# Designing a minibinder for a ribbon-helix-helix protein

How can a small binder cover a greasy patch that is ringed with charge? The site on this ribbon-helix-helix domain-containing protein, from a Rhodospirillaceae bacterium, poses that problem. The target's M24, A27, L63, L64 and F67 offer nonpolar surface, while its E21, E23, E30, R60 and R68 carry charges that are costly to bury without a partner.

Target sequence: MTTLVNRNVVVDGRRTSMRLEPEMWEALEEVCRREDITVSEFCSIVDGIRGDGGLTAATRVCLLLYFRDVAQEKPRRTPRSATKILPAPASEMV

Starting binder, 64 residues: QFSDYKAQYILLFLLVFKSNGPAFEKEDIEDFKKFLSSFSKDEVDKYSDLYKKAEEALKKYEEQ

The two are predicted to dock like this:
Amino acid sequence: MTTLVNRNVVVDGRRTSMRLEPEMWEALEEVCRREDITVSEFCSIVDGIRGDGGLTAATRVCLLLYFRDVAQEKPRRTPRSATKILPAPASEMV
Amino acid sequence: QFSDYKAQYILLFLLVFKSNGPAFEKEDIEDFKKFLSSFSKDEVDKYSDLYKKAEEALKKYEEQ
């Protein structure tokens, strides 16, 4: 059983919250450390590239894609690569 | 440290798969399969539990 952890983050000057598994929070903090950015900055990047999906879901996918590349020793990527894997609303995004 | 990142990728994949399973594209699954197939015998033993869970997740996906 995985317990979700709720934390407040600031995105574009507004306060919001995300519920993520502890392992996802650890991954988020590691990306921030590696990229020398804050959690708020990471979430703002994700917010700017997410489609109709929620910030939390987009964040989870961005973290997955980031560590997919890192685990294979690929060149470092921005979170924008996550757009390749996010569920897109099929007809809505046209 | 590199070993930690491989375990981290597997773990994150499993977490996203559990909560967002239908969201994965076929290409994303194929990428994960290629990643797992690249493991040496020592790596399979090292990650044993996570590797086993990853294989089970892929099997469930293919049975859909």

The binder lays its first helix across the site, with further contacts from the following loop and second helix. All structures and binding effects here are computed estimates, not measurements. Each mutant is compared with the parent, the best design up to that point.

## Mutant 1

What does L to E at position 15 do?

Prediction: The mutant is expected to be a weaker binder. In the parent's first helix, L15 rests against target E21 and M24, and its backbone hydrogen-bonds to target R60. The mutant has no reliable pose, but glutamate plausibly offers M24 less nonpolar surface and repels E21.

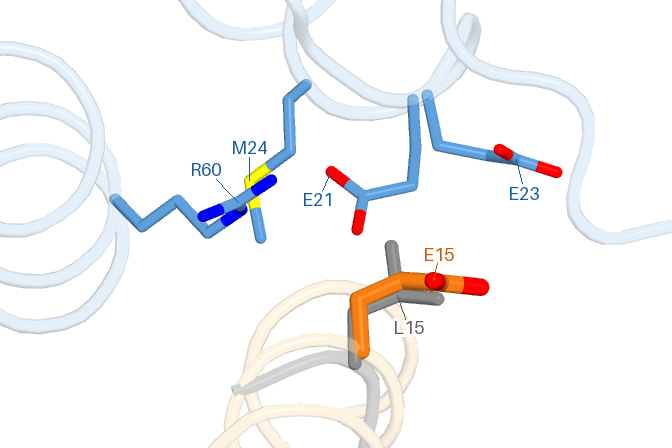
L to E at position 15 near target E21, E23, M24 and R60, with the old side chain gray, the new one orange and target residues blue. The close-ups each come from a single predicted structure, whose polar contacts are dashed; the text counts only contacts that most of the models share.

## Mutant 2

How does Q to A at position 8 affect binding?

Prediction: Predicted affinity is much lower. Binder Q8, in the first helix, lies against target F67. Although polar at its tip, glutamine can cover part of an aromatic ring that alanine probably cannot reach. The model cannot place this mutant with confidence.

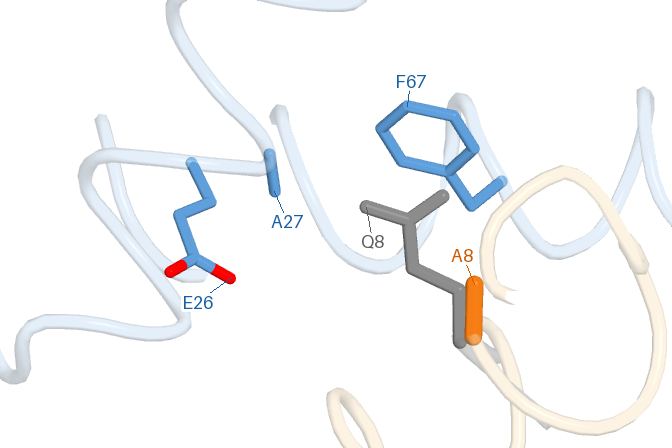
Q to A at position 8, overlaid on the parent's pose, with target E26, A27 and F67.

## Mutant 3

What about L to R at position 15?

Prediction: This mutation is predicted to weaken binding greatly, and no dependable pose emerges. Arginine might seem a good partner for target E21, but both charges have now fared worse than leucine. The likely common cause is losing a compact nonpolar contact with target M24.

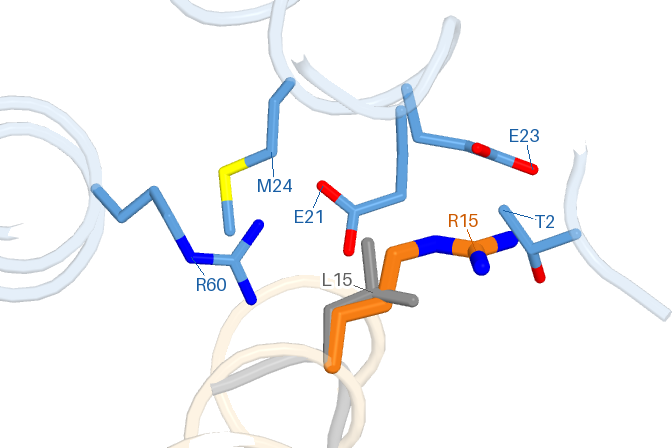
L to R at position 15, overlaid on the parent's pose, with target E21, E23, M24 and R60.

## Mutant 4

What follows from Y to E at position 5, L to A at position 12 and V to A at position 16?

Prediction: The mutant scores far below the parent, with an uncertain pose. All three positions lie along the first helix. Binder Y5 hydrogen-bonds to target E30 and touches F67, V70 and A71. Binder L12 sits amid target M24, A27, L63, L64 and F67, and binder V16 meets target R60 and L64. The mutations remove much nonpolar surface and put an acid near E30, though their shares of the loss are unknown.

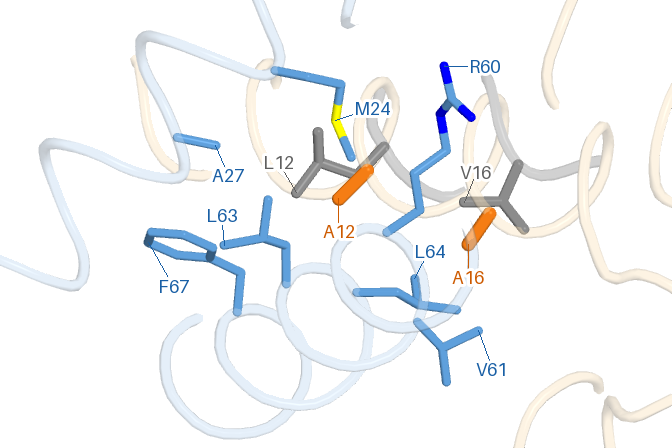
L to A at position 12 and V to A at position 16, with target M24, A27, R60, L63, L64 and F67.

## Mutant 5

How does the binder respond to L to K at position 12, F to V at position 13 and D to Y at position 28?

Prediction: Together they are expected to reduce affinity sharply, and the pose is unresolved. Lysine would bring charge into the nonpolar patch, a plausible culprit. However, valine also shortens the binder's reach from F13 to target L64, and tyrosine replaces a second-helix aspartate that grazes target R68.

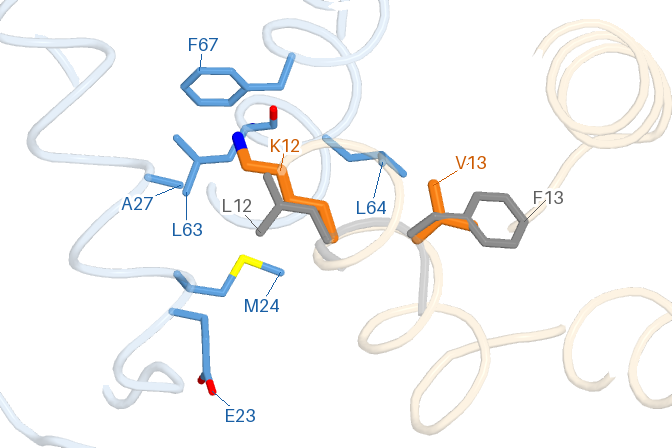
L to K at position 12 and F to V at position 13, overlaid on the parent's pose, with target M24, A27, L63, L64 and F67.

## Mutant 6

What happens with F to M at position 2, Y to F at position 5 and L to F at position 12?

Prediction: A weaker binder is expected, with no trustworthy pose. Binder F2 has no lasting target contact. Phenylalanine at position 5 lacks the hydroxyl that bonds to target E30, and at position 12 it may be too bulky. Simply staying hydrophobic seems insufficient.

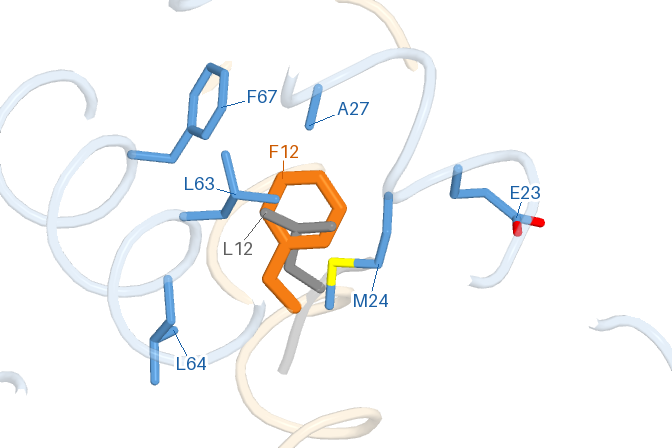
L to F at position 12, with target M24, A27, L63, L64 and F67.

## Mutant 7

What is the effect of L to E at position 11, A to K at position 23 and F to R at position 24?

Prediction: Predicted affinity is lower, and the mutant's placement is doubtful. Binder L11 touches target E23, which a glutamate could repel. In the binder's loop, A23 makes no regular contact, while F24 leans on target L64, a poor partner for arginine's charge. Either mismatch could contribute.

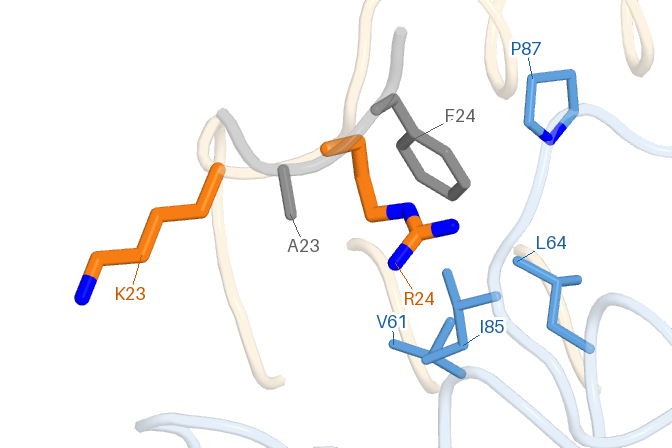
F to R at position 24 and A to K at position 23, with target V61, L64, I85 and P87.

## Mutant 8

What does L to E at position 12 do alone?

Prediction: It is predicted to weaken binding severely, leaving no credible pose. A carboxylate among target M24, A27, L63, L64 and F67 would give up water without gaining a partner. The other replacements here, smaller, larger or positive, all belong to lower-scoring mutants too, suggesting that leucine's shape matters alongside its greasiness.

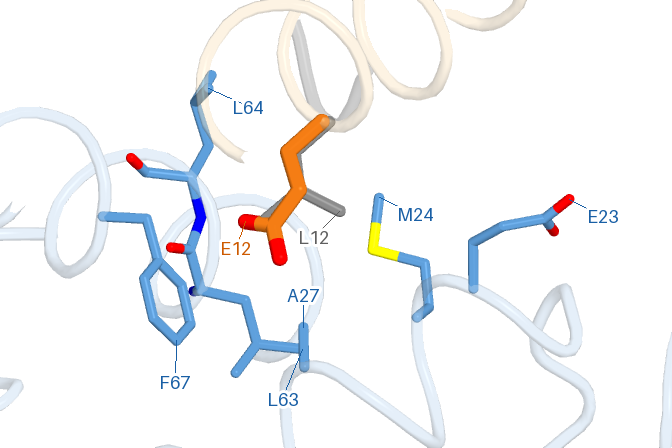
L to E at position 12, overlaid on the parent's pose, with target M24, A27, L63, L64 and F67.

## Mutant 9

How does G to N at position 21 affect binding?

Prediction: It is expected to enhance affinity greatly, and this mutant becomes the parent. The loop glycine has no persistent target contact. Asparagine rests on target A57 and hydrogen-bonds to its backbone, and binder P22 now meets A57 too. This new anchor apparently outweighs the loss of hydrogen bonds from binder S19 and the L15 backbone to target R60.

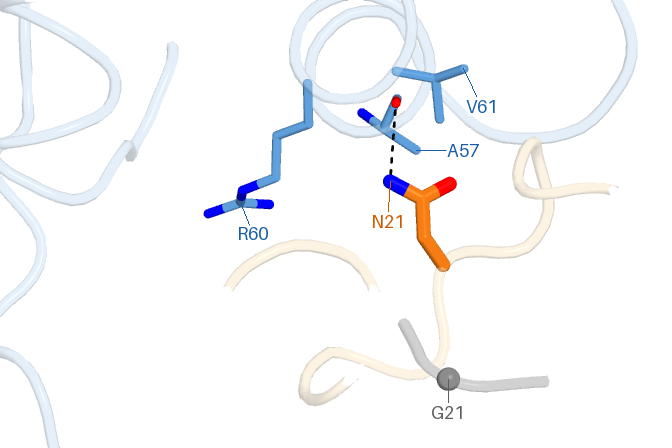
G to N at position 21, with the old binder overlaid on the new pose, near target A57, R60 and V61.

## Mutant 10

What follows from Y to M at position 5, D to V at position 28 and D to T at position 31?

Prediction: The mutant scores far below the parent. Binder Y5, which now hydrogen-bonds to target E30 and R34, gives way to a methionine touching only target F67 and V70. In the second helix, T31 still meets target R68 but cannot form the salt bridge that D31 does, and position 28 stays marginal. Binder P22 and F35 also lose contact with target A57 and Q72, respectively. The missing polar pairs probably matter, but no mutation is tested alone.

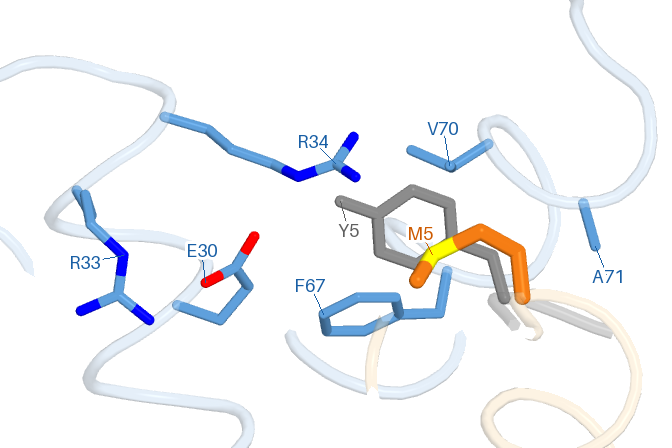
Y to M at position 5, with target E30, R34, F67, V70 and A71.

## Mutant 11

What about F to L at position 24?

Prediction: This is expected to be a stronger binder, and it becomes the parent. The loop phenylalanine presses on target L64, whereas leucine only brushes V61 and L64. Meanwhile, binder D28 gains contact with target L65. A smaller, still nonpolar side chain may let the second helix settle closer.

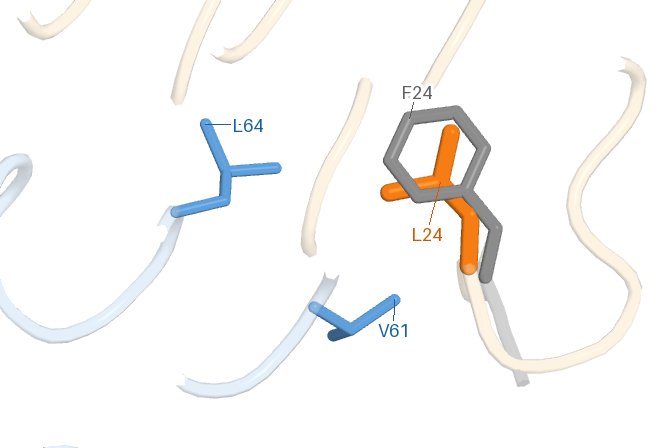
F to L at position 24, with target V61 and L64.

## Mutant 12

What happens with Q to I at position 8, L to I at position 15 and V to N at position 16?

Prediction: Predicted affinity is much lower, and no convincing pose is found. Isoleucine branches close to the backbone, so it may fit poorly where binder Q8 meets target F67 or binder L15 meets target E21 and M24. Asparagine also replaces valine against target R60 and L64. These effects cannot be separated here.

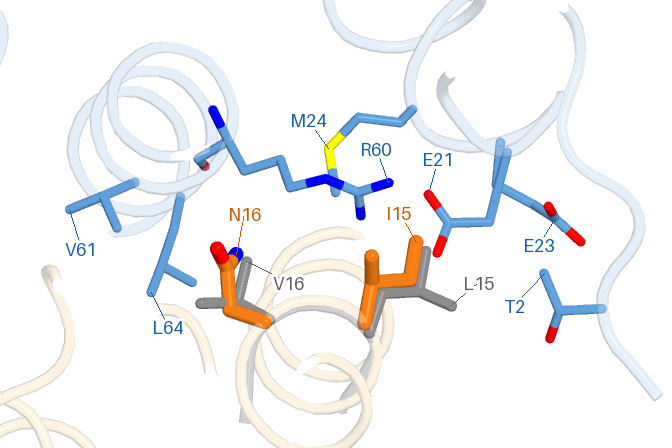
L to I at position 15 and V to N at position 16, overlaid on the parent's pose, with target E21, M24, R60 and L64.

## Mutant 13

What is the effect of L to T at position 11, F to M at position 13 and V to N at position 16?

Prediction: The combination is predicted to strengthen binding, and all three mutations carry forward. Binder T11 keeps the contact with target E23, and M13 keeps that with target L64. Binder N16 gives up L64 but hydrogen-bonds to the backbone of target R60, which binder S19 now touches too. Binder P22, A23 and D28 lose contact with target A57, V61 and L65, respectively.

The new hydrogen bond may help, though no single mutation can be credited. Since N16 also appears in mutant 12, the isoleucines become the likelier problem there.

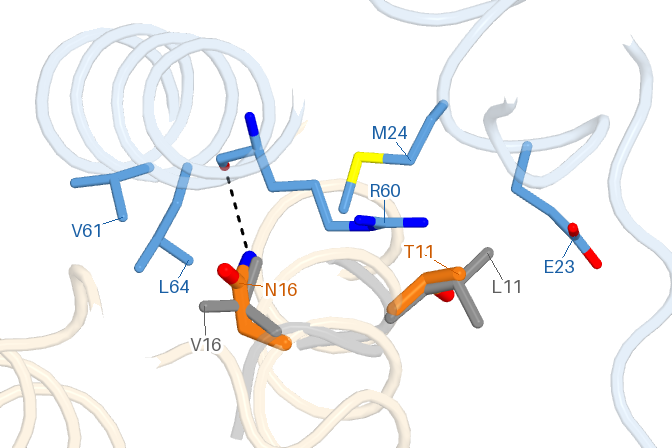
V to N at position 16 and L to T at position 11, with target E23, M24, R60 and L64.

## Mutant 14

What does E to K at position 25 do?

Prediction: Predicted affinity is about the same, so the parent stays. Neither side chain at this loop position holds a contact with the target, which probably explains why reversing the charge matters little.

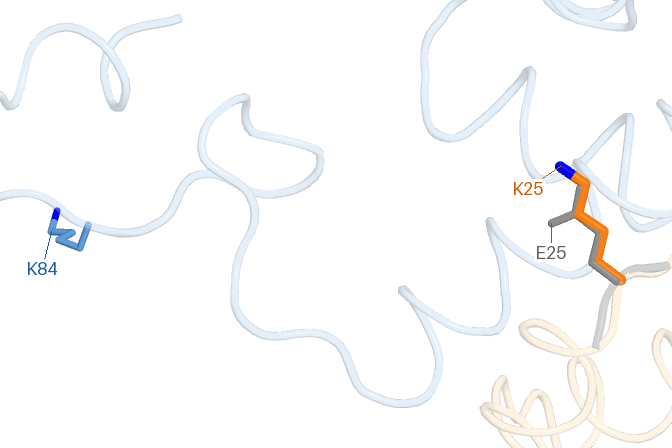
E to K at position 25, with target K84.

## Mutant 15

How about E to K at position 55?

Prediction: The mutant scores about level with the parent and is not kept. This position lies in the binder's fourth helix, where neither residue engages the target.

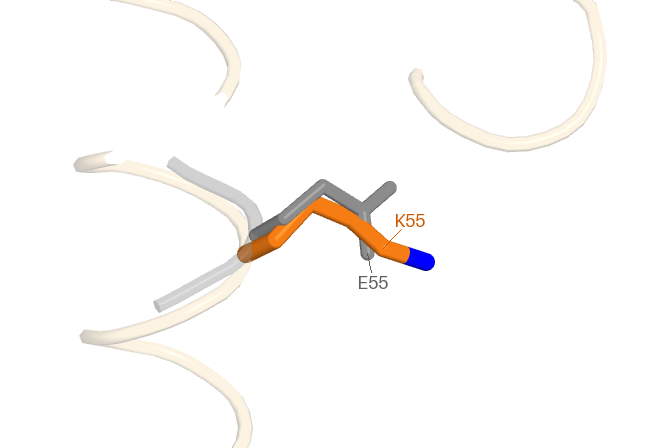
E to K at position 55, with no target residue near enough to draw.

## Mutant 16

What follows from M to Y at position 13, L to K at position 15 and N to F at position 21?

Prediction: A far weaker binder is expected, with no reliable pose. Tyrosine adds bulk beside target L64, lysine again puts charge near target M24, and phenylalanine cannot make asparagine's hydrogen bond to target A57. The latter two concerns agree with the earlier single mutations.

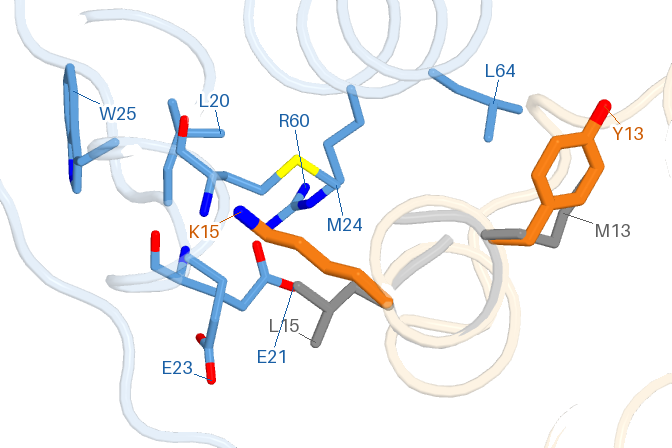
L to K at position 15 and M to Y at position 13, overlaid on the parent's pose, with target E21, E23, M24, R60 and L64.

## Mutant 17

What happens with L to I at position 15, L to F at position 24 and E to R at position 25?

Prediction: These mutations are expected to reduce affinity greatly, so the parent stays. Binder I15 touches target E21, E23 and M24 just as leucine does, F24 returns to target L64, and R25 finds no partner. Binder P22 even regains target A57. The contacts do not explain the drop, although undoing mutant 11 and a poorer isoleucine fit could both contribute.

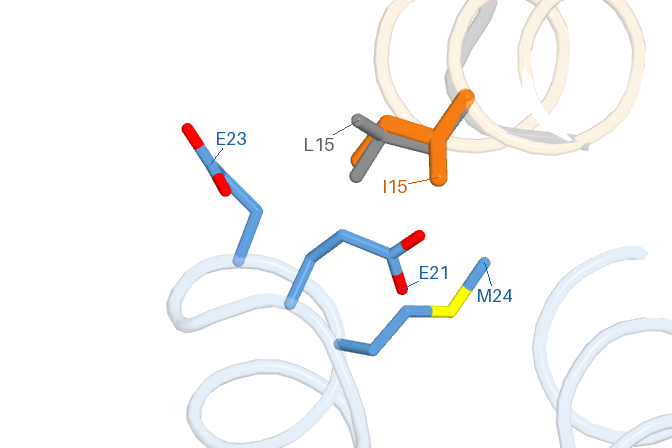
L to I at position 15, with target E21, E23 and M24.

## The resulting design

Mutant 13 is the best overall, with a confidently modelled interface and far higher predicted affinity than the starting binder. It carries L to T at position 11, F to M at position 13, V to N at position 16, G to N at position 21 and F to L at position 24.

Final sequence: QFSDYKAQYITLMLLNFKSNNPALEKEDIEDFKKFLSSFSKDEVDKYSDLYKKAEEALKKYEEQ

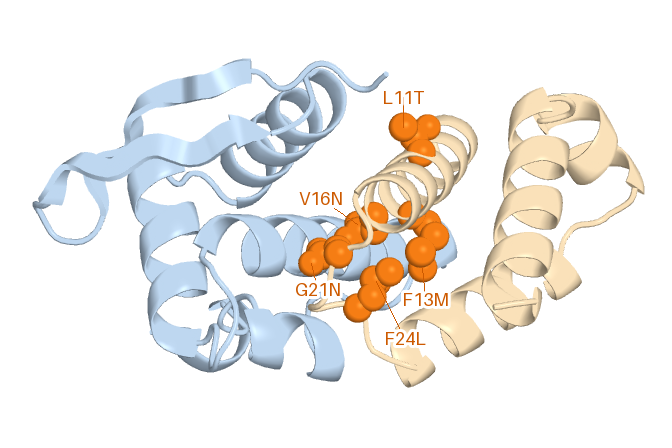
The final complex, with the target pale blue, the binder pale orange and side chains that differ from the start as orange spheres.

## What this target wants

The predictions favor a first helix that fits the nonpolar patch closely. Binder L12 fills its center, L15 covers target M24, and Q8 lies against target F67. Binder Y9, never varied, spans target L64, F67, R68 and A71, while M13 adds contact with L64.

Around this core, they favor well-placed polar groups. Binder N21 hydrogen-bonds to the backbone of target A57, the clearest single gain. Support for N16 at the target R60 backbone, Y5 at target E30 and R34, and D31 at target R68 comes from combined mutations and is less certain. In the loop, leucine is preferred to phenylalanine at position 24.

The predictions argue against charge at binder positions 12 and 15, against trimming position 8 to alanine, and more tentatively against isoleucine at position 15. Reversing the charge at position 25 or 55, outside the interface, is expected to change little.